User: The target is an HPt domain-containing protein from Azonexus: MTTTPPFAIDKPAIMERLGGDREIYAMMIDIFLQDVEHNCRNLLAASLSGSAELLVREAHTVKGLLATMSDDHGAELALALEMQARQGVMDGAEAKAQGIVARINEVAAVLRVSER
The starting binder is a nanobody: EVQLVESGGGLVQPGGSLRLSCAASGFNILKHTMAWFRQAPGKEREGVSGIRPVFGTTYYADSVKGRFTISSDNAKNTVYLQMNSLRPEDTAVYYCARSPDHNRDGIFDPSKYYWGKGTLVTVSS
What is the site like?

Reply: It is a helical surface where the target's nonpolar Ile24, Met27, Met28, Ile31, Phe32 and Leu65 lie near its polar Asp35 and His38. The nanobody meets it mainly through its three CDR loops. Numbering runs sequentially along each chain, not by an antibody scheme. All structures and binding changes here are computed, and none is confirmed by measurement.

User: Edits are to the binder, each made on the working design, the best so far. What does Val54 to Ser in CDR2 do?

Reply: It is predicted to diminish binding sharply. Val54 rests against the target's Met28, while the serine design has no reliable pose. A small polar side chain probably cannot replace that hydrophobic contact.

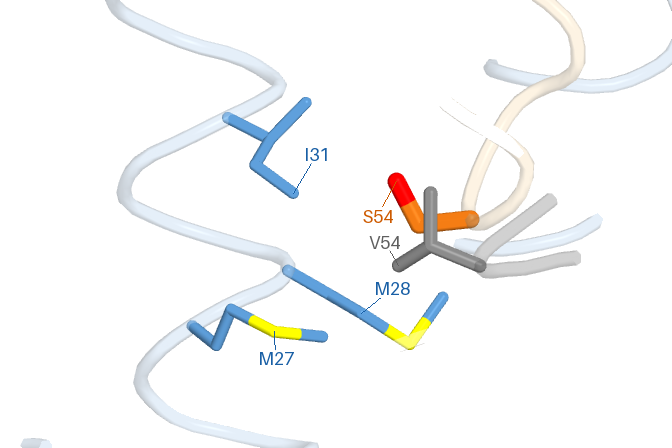
Val54 to Ser near target Met27, Met28 and Ile31, with the old side chain gray, the new one orange and target residues blue. Here and below, any dashes link polar atoms that lie close in one sampled model; the discussion ignores those that don't recur across predictions.

User: How about Tyr59 to Leu in CDR2 with Asn103 to Tyr in CDR3?

Reply: Computed binding goes down, and the pose becomes uncertain. Tyr59 lies against the target's Arg57 and hydrogen-bonds to its Thr61, a bond leucine's side chain cannot make. Asn103 has no steady contact to lose, but either edit could be responsible.

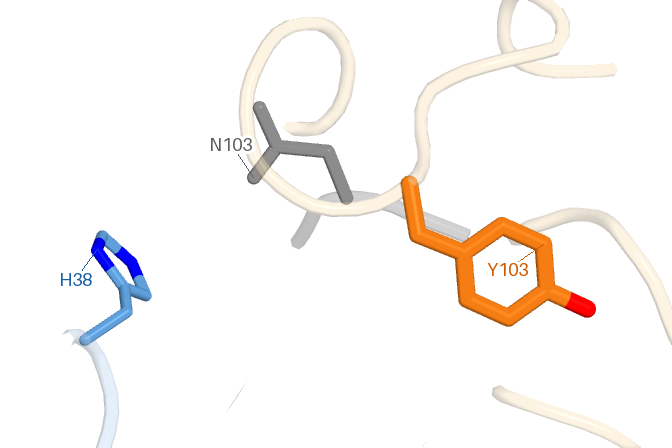
Asn103 to Tyr near target His38, laid onto the earlier pose.

User: And Tyr59 to Leu with Leu30 to Asp in CDR1?

Reply: That pair is predicted to destabilize the complex severely. No dependable pose emerges. Besides removing the tyrosine hydroxyl, it puts a charge where Leu30 touches the target's Ile24, which is plausibly costly.

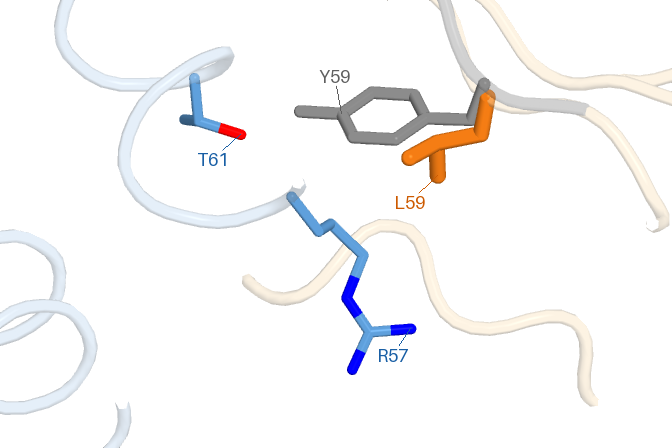
Tyr59 to Leu near target Arg57 and Thr61, laid onto the earlier pose.

User: What about Lys31 to Arg in CDR1, plus His102 to Phe and Tyr113 to His in CDR3?

Reply: Together they are predicted to diminish binding. In the working design, Lys31 touches the target's Met27, His102 touches its Ile31, and Tyr113 has no regular partner. The bulkier replacements might fit poorly, but without a trustworthy pose the cause is unclear.

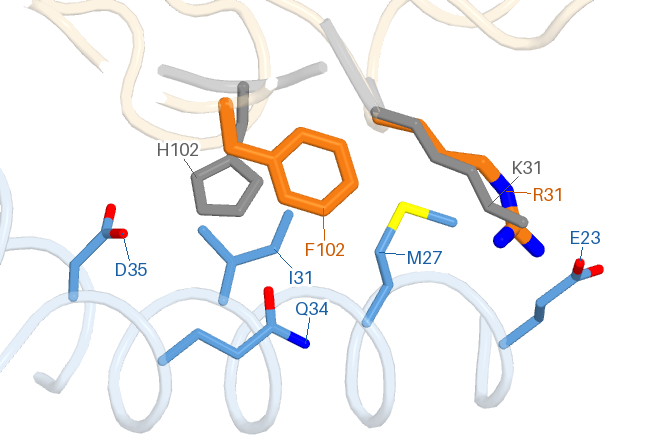
Lys31 to Arg and His102 to Phe near target Glu23, Met27, Ile31, Gln34 and Asp35, laid onto the earlier pose.

User: What happens with Phe55 to Leu in CDR2?

Reply: This edit is predicted to boost binding, and it enters the working design. Leucine keeps the ring's contacts with the target's Ile31, Phe32, Leu65 and Thr68 and adds Met28, so a smaller, more flexible side chain may nestle better here.

The pose also shifts. The binder's Arg52 gains contact with Ile31 and a hydrogen bond to Gln34, and its His102 reaches Met27, while its Asp105 loses a hydrogen bond to His38.

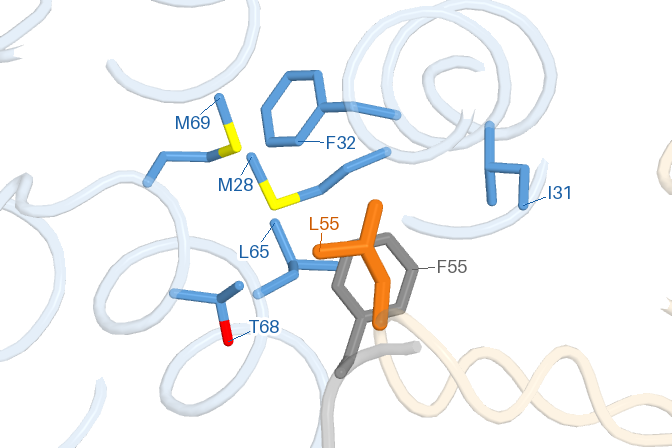
Phe55 to Leu among target Met28, Ile31, Phe32, Leu65, Thr68 and Met69.

User: And Thr57 to Ile, in the same loop?

Reply: Computed binding goes down. Thr57 touches and hydrogen-bonds to the target's Asp35, whereas isoleucine contacts Leu65 instead. The lost bond may matter in this pose, outweighing both the new contact and relief of a repulsion between binder Arg104 and target Arg41.

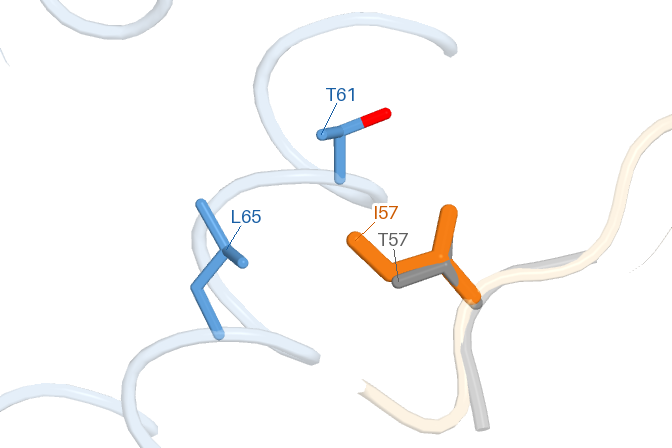
Thr57 to Ile near target Thr61 and Leu65, with the old binder laid onto the new pose.

User: What does Arg52 to Met in CDR2 do?

Reply: Predicted binding is essentially unchanged, so the working design keeps arginine. Methionine gives up the salt bridge to the target's Asp35 and the hydrogen bond to Gln34, but still lies against Ile31. Binder Thr57 now touches Leu65, and the His102 backbone bonds to Gln34. These gains may compensate, and arginine's long nonpolar stem may matter more than its charge.

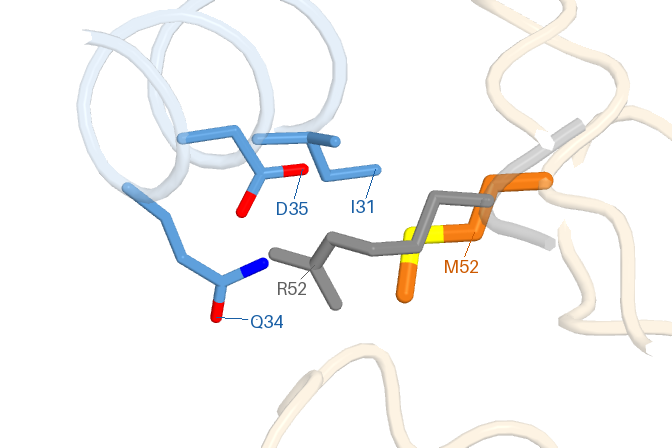
Arg52 to Met beside target Ile31, Gln34 and Asp35.

User: And Arg52 to Ser with Tyr59 to His?

Reply: The pair is predicted to destabilize the complex. Serine loses arginine's contacts with the target's Ile31, Gln34 and Asp35. Histidine loses those Tyr59 makes in the current pose, a hydrogen bond to Asp35 and packing against His38. Both may simply be too short.

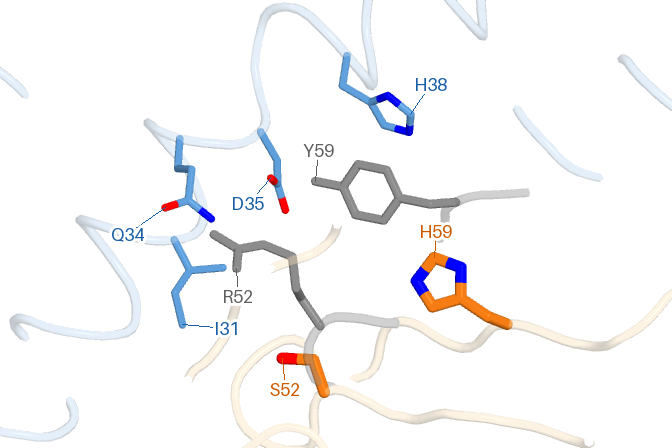
Arg52 to Ser and Tyr59 to His near target Ile31, Gln34, Asp35 and His38.

User: How do Gly56 to Ser, Thr57 to Asp and His102 to Leu fare together?

Reply: Computed binding goes up, and all three join the working design. Leu102 keeps histidine's contacts with the target's Met27 and Ile31, nonpolar partners that plausibly suit it better. Ser56 grazes Thr68, where glycine grazed Thr61, and Asp57 gives up threonine's bond to Asp35.

The pose moves again. Binder Leu55 gains a backbone hydrogen bond to Thr68 but leaves Met28, and Arg52 loses Ile31 and Gln34. No single edit can take the credit.

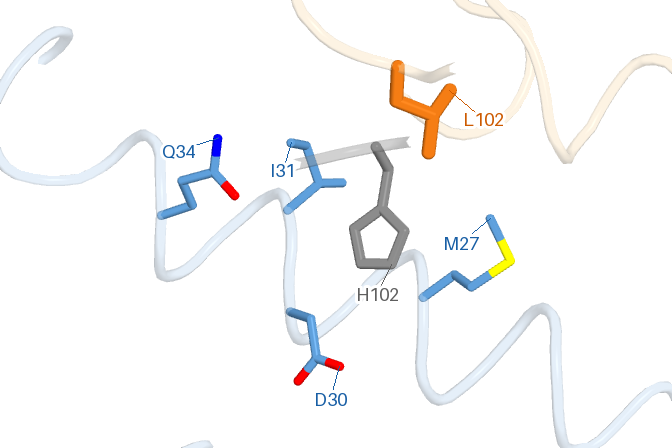
His102 to Leu beside target Met27, Asp30, Ile31 and Gln34.

User: What about Lys31 to Met with Arg104 to Tyr in CDR3?

Reply: A large drop in binding is predicted. In the working design, Lys31 forms a salt bridge with the target's Glu23 and lies along Ile24 and Met27. Arg104 pairs with Asp35, and also touches and hydrogen-bonds to His38. Neutral replacements cannot make those salt bridges, which may be why no convincing pose remains.

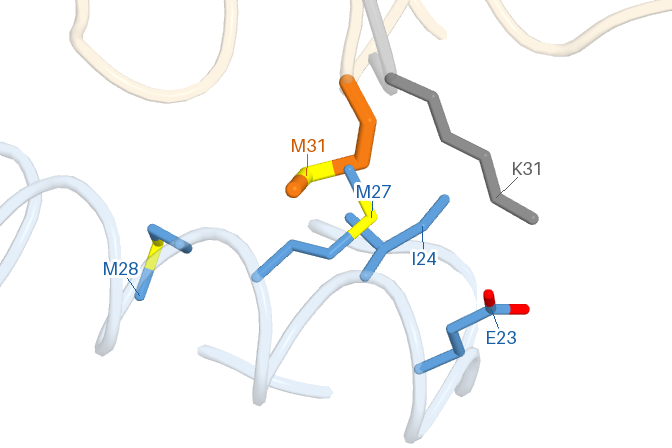
Lys31 to Met near target Glu23, Ile24, Met27 and Met28, laid onto the earlier pose.

User: And Lys31 to Ala, Leu102 to Ile and Arg104 to Leu?

Reply: These are predicted to destabilize the complex greatly. The pose is unreliable, and both positive charges are gone again. Isoleucine's branching might also disturb the fit against the target's Met27 and Ile31, but its effect cannot be separated.

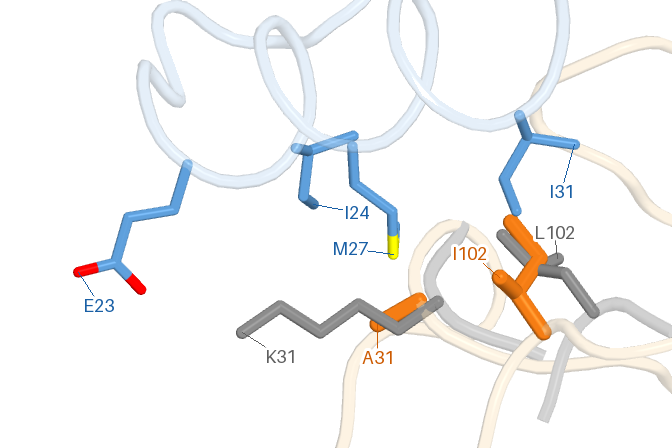
Lys31 to Ala and Leu102 to Ile near target Glu23, Ile24, Met27 and Ile31.

User: What about Lys31 to Thr with Arg104 to Glu?

Reply: Computed binding goes down steeply, with no settled pose. Threonine cannot replace the salt bridge to the target's Glu23, and glutamate would bring a negative charge toward Asp35, probably turning attraction into repulsion.

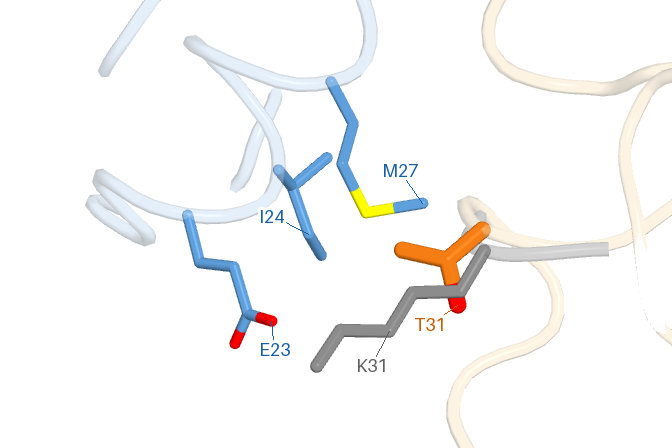
Lys31 to Thr near target Glu23, Ile24 and Met27, laid onto the earlier pose.

User: How about Ser56 back to Gly, with Pro100 to Glu in CDR3?

Reply: The combination is predicted to stabilize the complex, and the working design takes both edits. Position 56 loses its faint touch on the target's Thr68, and position 100 has no steady contact before or after. Binder Leu55 picks up contact with Phe32. Altered loop flexibility could contribute, but the contacts explain little.

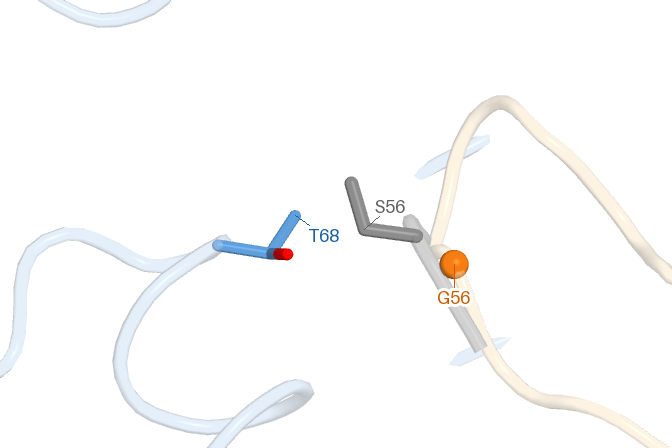
Ser56 to Gly near target Thr68.

User: What does Arg52 to Thr do?

Reply: It is predicted to diminish binding greatly. Arginine here lies against the target's Ile31 and pairs with Asp35, while the threonine design has no credible pose. Since methionine was tolerated earlier, lost reach seems a likelier cause than lost charge alone.

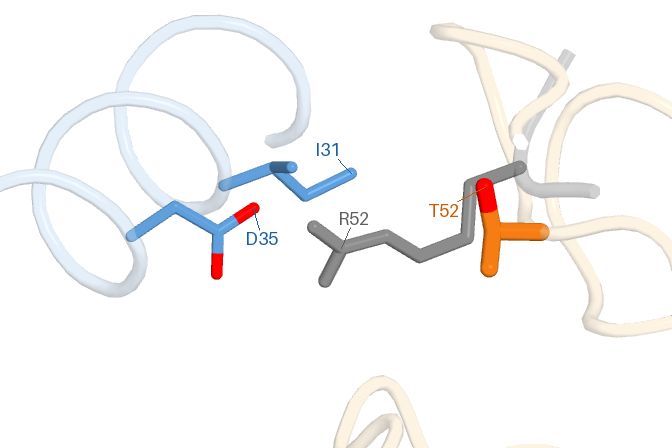
Arg52 to Thr near target Ile31 and Asp35.

User: And Leu55 to Ile with Arg104 to Ser?

Reply: Computed binding goes down sharply. Isoleucine keeps leucine's contacts with the target's Ile31, Phe32 and Leu65, and the backbone bond to Thr68. Serine loses arginine's hold on Asp35 and His38, making it the likelier cause, though neither edit is tested alone.

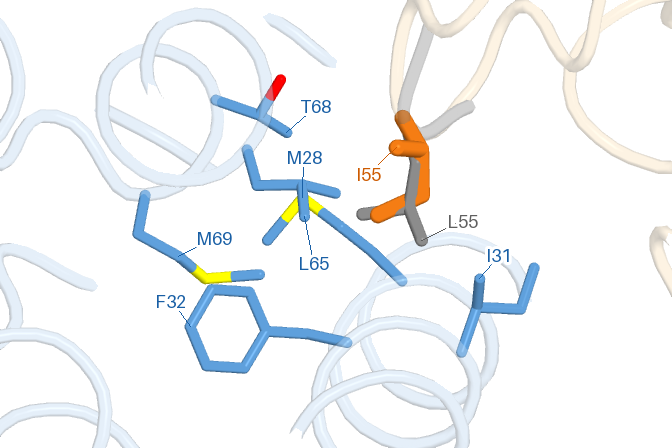
Leu55 to Ile among target Met28, Ile31, Phe32, Leu65, Thr68 and Met69.

User: Which design is best overall?

Reply: The one carrying Phe55 to Leu, Thr57 to Asp, Pro100 to Glu and His102 to Leu: EVQLVESGGGLVQPGGSLRLSCAASGFNILKHTMAWFRQAPGKEREGVSGIRPVLGDTYYADSVKGRFTISSDNAKNTVYLQMNSLRPEDTAVYYCARSEDLNRDGIFDPSKYYWGKGTLVTVSS

It is predicted to bind far better than the start, with moderate confidence in the modelled interface.

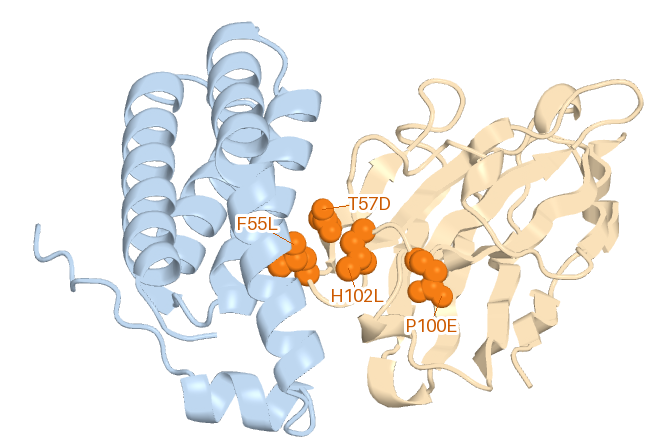
The final complex, with the target pale blue, the binder pale orange and side chains that differ from the start as orange spheres.

User: So what does this target want from a binder?

Reply: The predictions favor a nonpolar center with positive charges at its edges. The binder's Leu30 covers target Ile24, Val54 covers Met28, and Leu102 covers Met27 and Ile31. At position 55, leucine is preferred to phenylalanine against Ile31, Phe32 and Leu65. Position 52 appears to need a long side chain, arginine or methionine, that reaches Ile31.

At the edges, binder Lys31 pairs with target Asp21 and Glu23, Asn103 hydrogen-bonds to Gln34, and Arg104 engages Asp35 and His38. Every design replacing Lys31, Tyr59 or Arg104 fares worse, though always with other edits present. Binder Asp57 sits near the like-charged Asp35, so it may be tolerated rather than helpful.

The predictions argue against small polar or charged residues at 30 and 54, short side chains at 52, and giving up the positive charges at 31 and 104.